The target is an FkbM family methyltransferase from Pseudomonas aeruginosa.

Target sequence: MPFVSYAQNLEDVRLWRALKLFPRGFYIDVGANHPRIDSVTLAFYERGWRGINIEPLPHLHRELERERPEDLNLNLAIGEREGRATLYEMAASGLSTLDPELAGQRQAEGCTATPREVKVSTLDAICAAHVEGPIHFLKIDVEGLEGAVLRGL

Starting binder sequence: DRRRRVLAAYRFERADGRRIDIINSSGRRRRGQPRPRVPVPLDDDLENALIVIVINGDERRLDRVAPALIRRLRADGFRLVDADRATVR

Predicted complex (target, then binder):
């Protein structure tokens, strides 16, 4: 029985091998990005899974709300403390970072890095507020987003 | 170019039996690829409670990609019990 993969490097295939006996699992996608292109979670959403998509860029958050209406879509970044931070959006690559040294490096290479102020929460706070059952998988993109602090693992 | 994508799986266990699998996806990105139909065989070990995927650029070592995550797992009593790099290409 074939599985249709959307992920860039078959990450969804690897997840599905491990989780296919759960007909309606739950995911958290930190740095969800585009709801379809290279998505780790779309294959699961199409199979009845639901989850939380966390995306600091407003235009991507709007696309997530349109394409994932049954998911919880949060317009914020994940960090170590609640608050606000500067997110550097890389125009050419579509990647974003909270790391000013990385942003400076990309600017020196000729890439435009647009600063944006974003809301920051912790993964613990998101889970406490919105998660009632088990989390079957968590996706983190450490090069596109700030690192996440996992609590209660 | 010999820096192809690698999917490496690491299984962590705590004394109470809780399991966390980490999949580190590293190497060259394959943006804009067609969506393939992939025949996926049954996996004999399907009892994972939580699986974490960490996506990075070119770094293949998990302890260099996500050192804070590894520290948190170890502080919470998890220890590495299996690493399955040979099954991911």
């Amino acid at each position: 029985m074939p599985f249709v993969s959307y992920a860039q490097n078959l990450e969804d295939v690897r997840l599905w091998r491990a989780l296919k006996l759960f007909p309606r699992g739950f995911y958290i996608d930190v740095g969800a990005n585009h709801p379809r292109i290279d998505s780790v979670t779309l294959a699961f959403y199409e199979r009845g899974w639901r989850g939380i998509n966390i995306e600091p860029l407003p235009h991507l958050h709007r696309e997530l709300e349109r394409e994932r209406p049954e998911d919880l879509n949060l317009n914020l970044a994940i960090g170590e403390r609640e608050g606000r931070a500067t997110l550097y959006e890389m125009a050419a690559s579509g990647l974003s970072t909270l790391d000013p040294e990385l942003a400076g490096q990309r600017q020196a290479e000729g890439c435009t890095a647009t600063p944006r102020e974003v809301k920051v929460s912790t993964l613990d706070a998101i889970c406490a507020a919105h998660v009632e059952g088990p989390i079957h998988f968590l996706k983190i993109d450490v090069e596109g987003l700030e690192g996440a602090v996992l609590r209660g693992l | 170019d010999r820096r192809r994508r690698v999917l490496a799986a690491y299984r962590f266990e705590r004394a109470d039996g809780r399991r966390i699998d980490i999949i580190n996806s590293s190497g060259r990105r394959r943006r804009g690829q067609p969506r393939p139909r992939v025949p996926v065989p049954l996996d004999d070990d399907l009892e994972n409670a939580l699986i974490v995927i960490v996506i990075n650029g070119d770094e293949r070592r998990l302890d260099r990609v996500a050192p804070a995550l590894i520290r948190r797992l170890r502080a919470d009593g998890f220890r590495l019990v299996d690493a399955d790099r040979a099954t991911v290409r």

All structures and effects on binding described here were computed, and none has been tested by experiment.

The first round swapped binder Ile20 to Tyr, and the design ranked worse than the start, which remained the incumbent. Ile20, in the second strand, had made no steady contact with the target, and the variant could not be placed reliably, so the contacts left the loss unexplained.

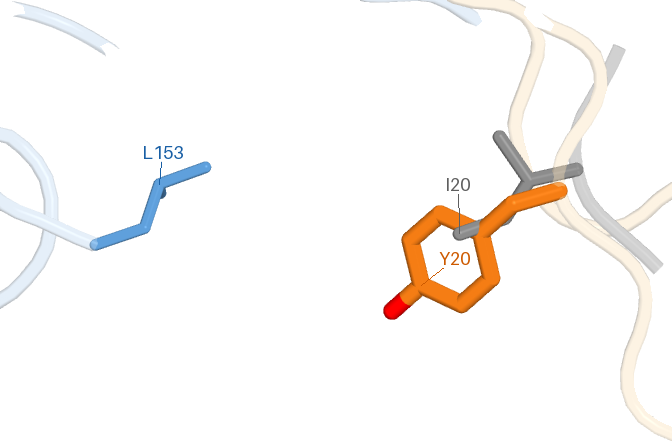
Ile20 to Tyr near target Leu153, with the old side chain gray, the new one orange and the target blue. Here and below, any dashes link polar atoms that lie close in one sampled model; the text follows the consensus of the predictions, so the two can differ.

Round two combined Arg29 to Tyr, Val38 to Ile and Ile53 to Gln. Predicted affinity was far lower, and no dependable complex emerged. Of these binder residues, only Ile53 had been firmly engaged, lying against target Glu11 and Leu15 while its backbone paired with Leu138 and Ile140. A polar amide may have suited that site poorly, although the swap was not tested alone.

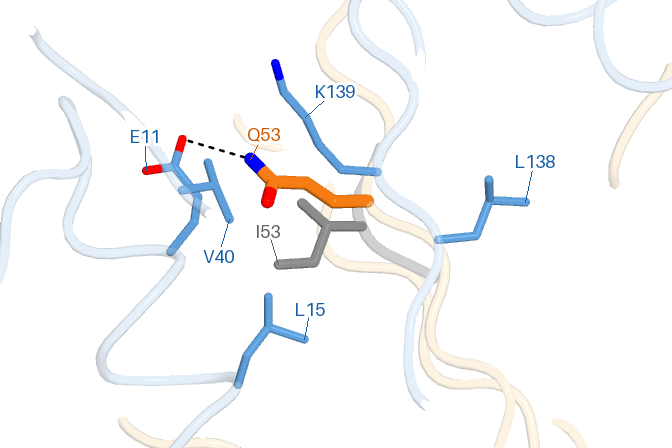
Ile53 to Gln among target Glu11, Leu15, Val40, Leu138 and Lys139.

Val38 to Ile returned in round three, with Asp76 to Glu and Asp84 to Pro, and the ranking was essentially unchanged. Ile38 only grazed target Arg14, and the other two positions stayed clear of the target. Ile38 was thus tolerated here, which cast suspicion on its partners in the previous round. The incumbent was kept.

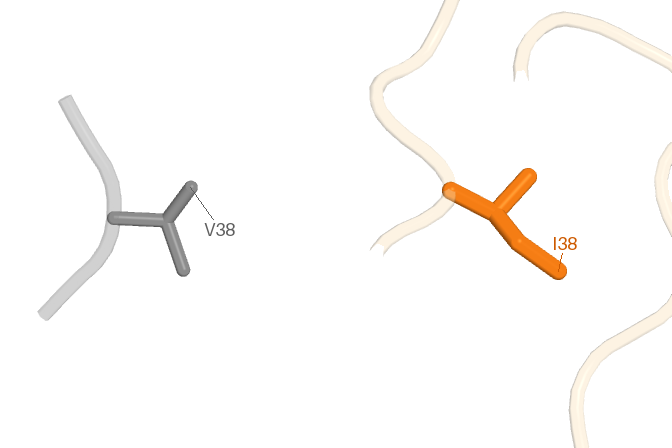
Val38 to Ile, with the old binder laid onto the new pose and no target residue near enough to draw.

With Leu7 to Tyr, Arg37 to Trp and Ile51 to Met, round four was predicted to bind worse, and its pose was uncertain. Binder Ile51, in the fourth strand, had rested on target Leu15 and Leu19 and paired with the backbone of His136 and Leu138. Methionine is more flexible and favors strands less, a plausible cost that could not be separated from those of the new aromatics.

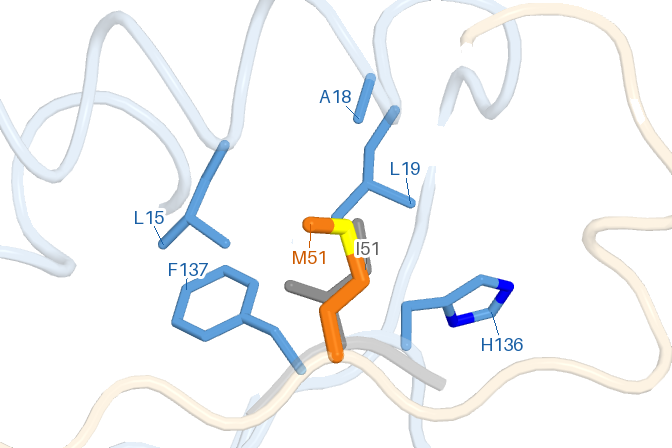
Ile51 to Met beside target Leu15, Ala18, Leu19, His136 and Phe137.

Round five made a single swap, Leu50 to Asp, and the modelled interface improved greatly. The loop leucine had lain against target Ile135 and Phe137, whereas the aspartate merely brushed Phe22, Ile135 and His136. The pose shifted, and the binder's fourth strand slid by one residue, so that Val52 took over the contacts of Ile51. Binder Arg5 gained a hydrogen bond to target Asn9 and Ala9 met target Arg14, although binder Arg11 also came near that like charge. The benefit probably lay in this rearrangement, and the design became the incumbent.

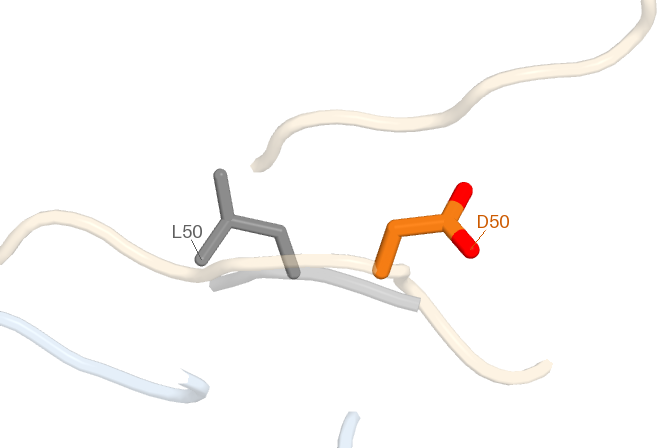
Leu50 to Asp, with the old binder laid onto the new pose and no target residue close enough to show.

Round six brought Arg18 to Asn, Ala49 to Ile and Phe78 to Ser. It ranked far worse and yielded no trustworthy pose. Binder Ala49 had formed a backbone hydrogen bond with target Ala18, a close approach that a branched side chain might obstruct. The other two had little or no contact, but losing phenylalanine could have disturbed the binder's own fold.

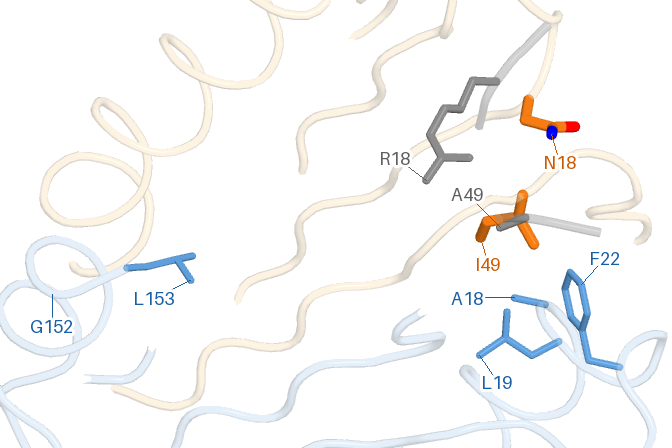
Ala49 to Ile and Arg18 to Asn, with target Ala18, Leu19, Phe22, Gly152 and Leu153.

After Leu7 to Phe, Val52 to Ile and Leu69 to Gln in round seven, predicted affinity was much lower and the placement unreliable. All three binder residues had touched the target: Leu7 at Glu11, Val52 at Leu15 and Leu19, and the helical Leu69 at Leu145. Crowding beside the paired strands or the loss of a hydrophobic helix contact could each have contributed.

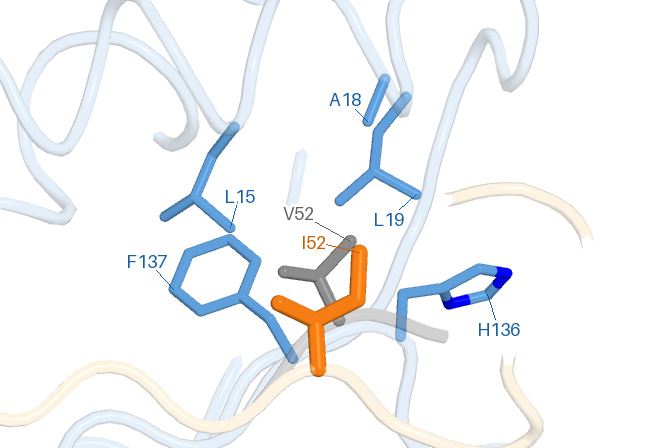
Val52 to Ile amid target Leu15, Ala18, Leu19, His136 and Phe137.

Round eight swapped Asp50 to His, and the design was predicted to bind far worse, with no convincing pose. Since the aspartate had scarcely touched the target, lost contacts were no explanation. Its charge or shape may instead have supported the binder loop in a way that neither histidine nor leucine could.

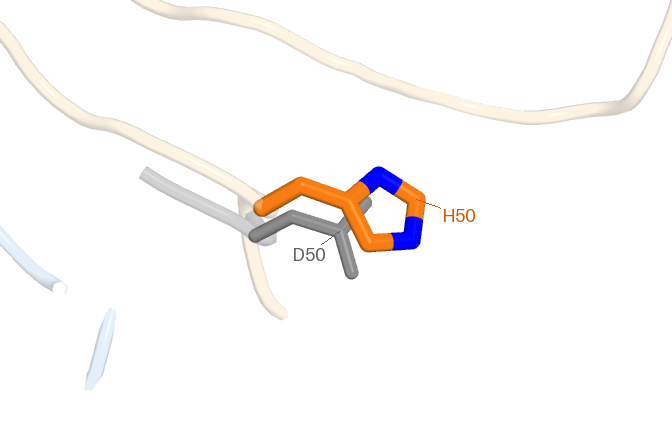
Asp50 to His, with no target residue within drawing range.

In round nine, Asn48 to Tyr caused the modelled interface to deteriorate. This loop asparagine had contacted target Leu19 and Leu21 and hydrogen-bonded to the backbone of Lys20 and Leu21. Tyrosine lay against Leu21 and Phe22 without those bonds, while binder Asp44 and Leu46 lost their packing on target Arg17 and Ala18. A compact amide apparently fitted this exposed backbone better than a ring.

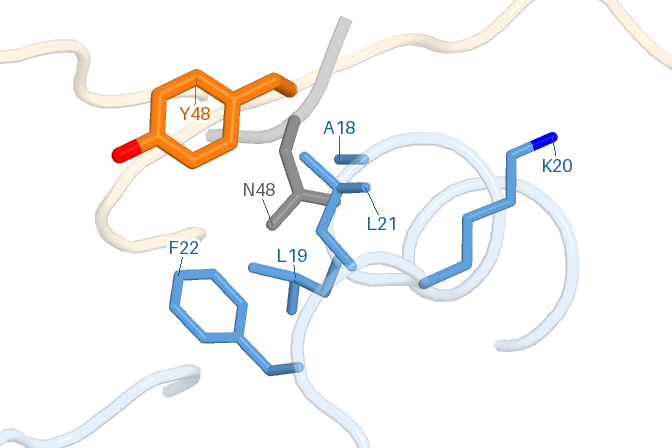
Asn48 to Tyr alongside target Ala18, Leu19, Lys20, Leu21 and Phe22.

Round ten joined Pro36 to Arg, Arg37 to Val and Leu62 to Val, and ranked better. In the binder's third strand, Pro36 had made no steady contact. Arg36 paired with the backbone of target Ser5, hydrogen-bonded to that of Ala7 and Gln8, and lay against Leu10. Val37 met target Pro2 where Arg37 had met Val4, and position 62 remained free. Proline lacks a backbone NH, so replacing it may have helped the strands pair, though no swap was isolated. All three passed into the new incumbent.

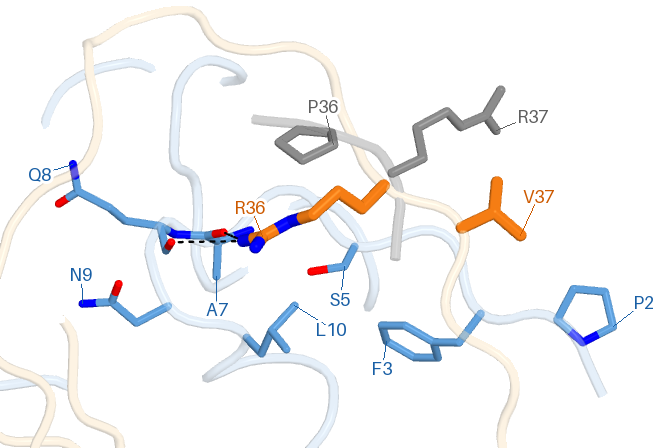
Pro36 to Arg and Arg37 to Val along target Pro2, Phe3, Ser5 and Ala7 through Leu10.

Asp50 to Ser, in round eleven, gave far lower predicted affinity. Serine skimmed target Ile135 and His136 just as aspartate had, yet the pose moved and binder Arg5 lost its hydrogen bonds to target Gln8 and Asn9. Being small and polar was evidently insufficient. With leucine and histidine also inferior, the carboxylate itself seemed to matter, perhaps by holding the loop in shape.

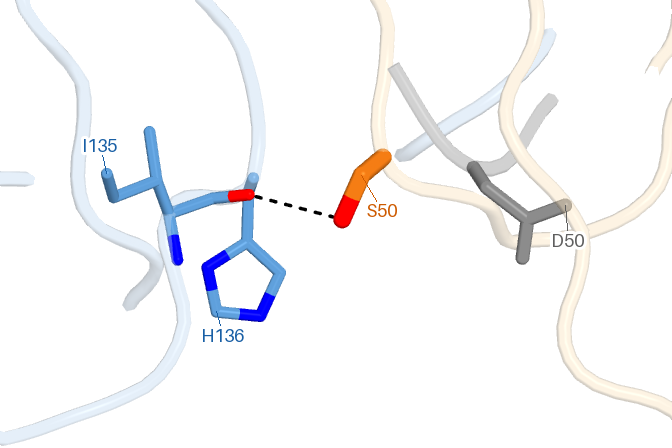
Asp50 to Ser next to target Ile135 and His136.

Round twelve introduced Arg4 to Asp, Leu7 to Trp and Asn56 to Lys, and ranked about level with the incumbent, which stayed. Lys56 kept the backbone bond to target Ile140 and added a salt bridge with Glu11 and a hydrogen bond to Gln8. Trp7 traded target Glu11 for Asn9 and Arg14, while Asp4 made no steady contact. Binder Arg5 and Gly27 lost their bonds to target Asn9, so gains and losses may have cancelled.

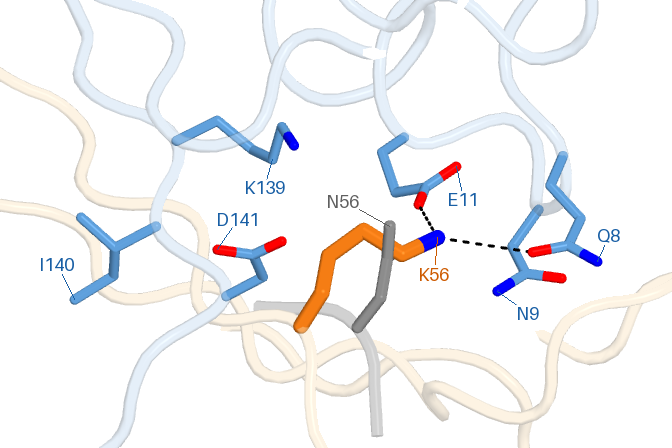
Asn56 to Lys with target Gln8, Asn9, Glu11, Lys139, Ile140 and Asp141.

The swaps of round thirteen, Val40 to Thr, Leu69 to Phe and Val88 to Arg, were predicted to bind worse. Binder Val40 had paired with target Met1 and rested on Trp16, and Val88 had touched Asn9 and Leu10. In the shifted pose, Thr40 made only a backbone bond to target Arg17, Arg88 had no steady partner, and Phe69 just reached Leu153. Giving up both hydrophobic valine contacts was a likely cost.

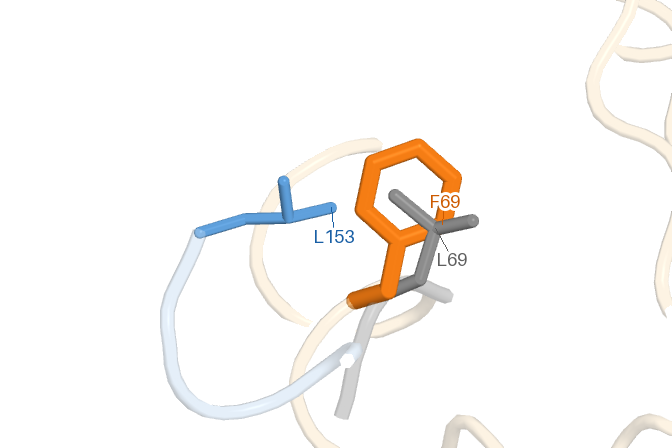
Leu69 to Phe near target Leu153, with the old binder laid onto the new pose.

The modelled interface deteriorated sharply in round fourteen, under Arg31 to Thr, Asp44 to Gln and Arg72 to Ile. Binder Asp44 had formed salt bridges with target Arg17 and Lys20, whereas neutral glutamine held no steady contact. Ile72 hardly reached target Leu150, on which the longer arginine had rested. Position 31 remained marginal, but binder Arg29 lost its salt bridge with target Asp38. The broken charge pairs offered a reasonable, though unproven, explanation.

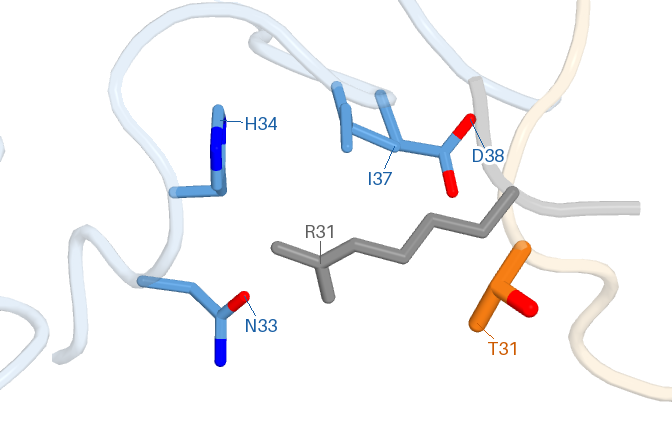
Arg31 to Thr facing target Asn33, His34, Ile37 and Asp38.

Round fifteen swapped Ile23 to Phe and ranked worse. From the binder's second strand, the ring kept isoleucine's contacts with target Arg14 and Leu15 and added Glu11. However, binder Leu7 lost Glu11, and Arg5 lost its bonds to target Gln8 and Asn9, suggesting that the extra bulk displaced neighboring contacts.

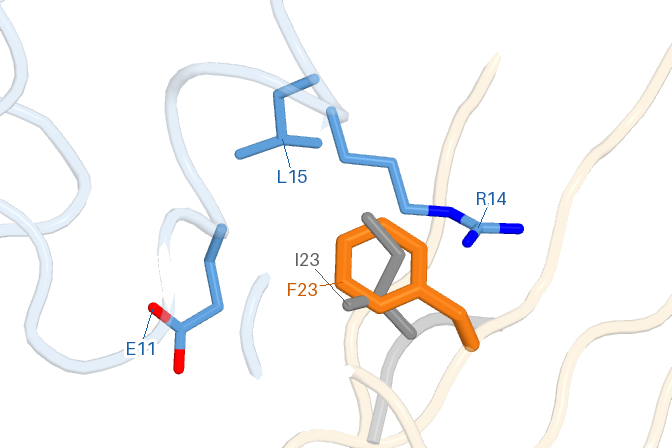
Ile23 to Phe against target Glu11, Arg14 and Leu15.

Predicted affinity was lower in round sixteen, which combined Arg35 to Leu, Val38 to Leu and Leu46 to Val. Leu35 gained a backbone bond with target Ser5 but gave up arginine's contacts with Val4 and Tyr6. Leu38 lost valine's pairing with target Phe3 and its contact with Val13. The shorter Val46 only brushed target Arg17 and Lys20, where leucine had covered Arg14, Arg17 and Ala18. Any of these losses could have contributed.

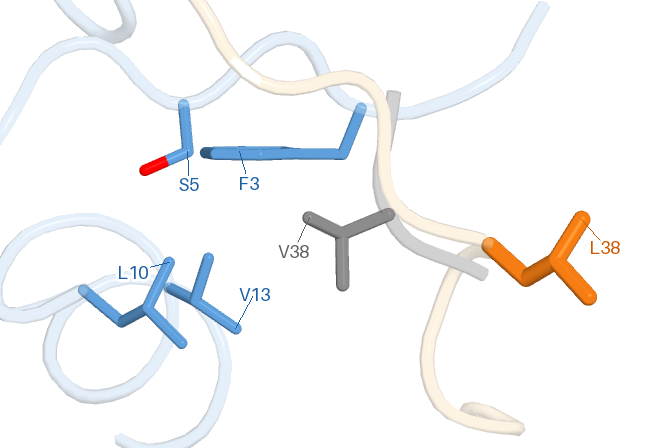
Val38 to Leu near target Phe3, Ser5, Leu10 and Val13.

The best design overall was the incumbent from round ten, carrying Pro36 to Arg, Arg37 to Val, Leu50 to Asp and Leu62 to Val. It ranked far better than the start, and its interface was modelled with confidence.

Final binder sequence: DRRRRVLAAYRFERADGRRIDIINSSGRRRRGQPRRVVPVPLDDDLENADIVIVINGDERRVDRVAPALIRRLRADGFRLVDADRATVR

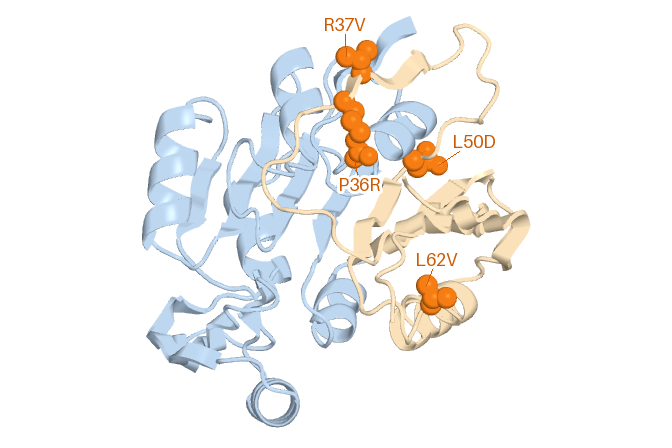
The whole final complex, with the target pale blue, the binder pale orange and the changed side chains as orange spheres.

Taken together, the predictions favored a binder that paired with two target strands. Binder Arg36, Val38 and Val40 ran along target Met1 to Ser5, while Val52, Val54 and Asn56 ran along His136 to Ile140. Compact branched hydrophobes at binder positions 23, 52 and 54 covered target Leu15, and Leu46 lay against the same helix. Around them, the models favored an acid at 44 facing target Arg17 and Lys20, an amide at 48 beside the Leu21 backbone, and hydrogen bonds from Arg5, Ser25, Gly27 and Arg29 to target Gln8 and Asn9. Aspartate at 50 was strongly preferred despite its scant contact. The predictions argued against leucine, histidine or serine there and against aromatic rings at 20, 23 and 48. Less certainly, because those swaps came in groups, they discouraged proline at 36, polar replacements for the interface valines and removal of the charge at 44.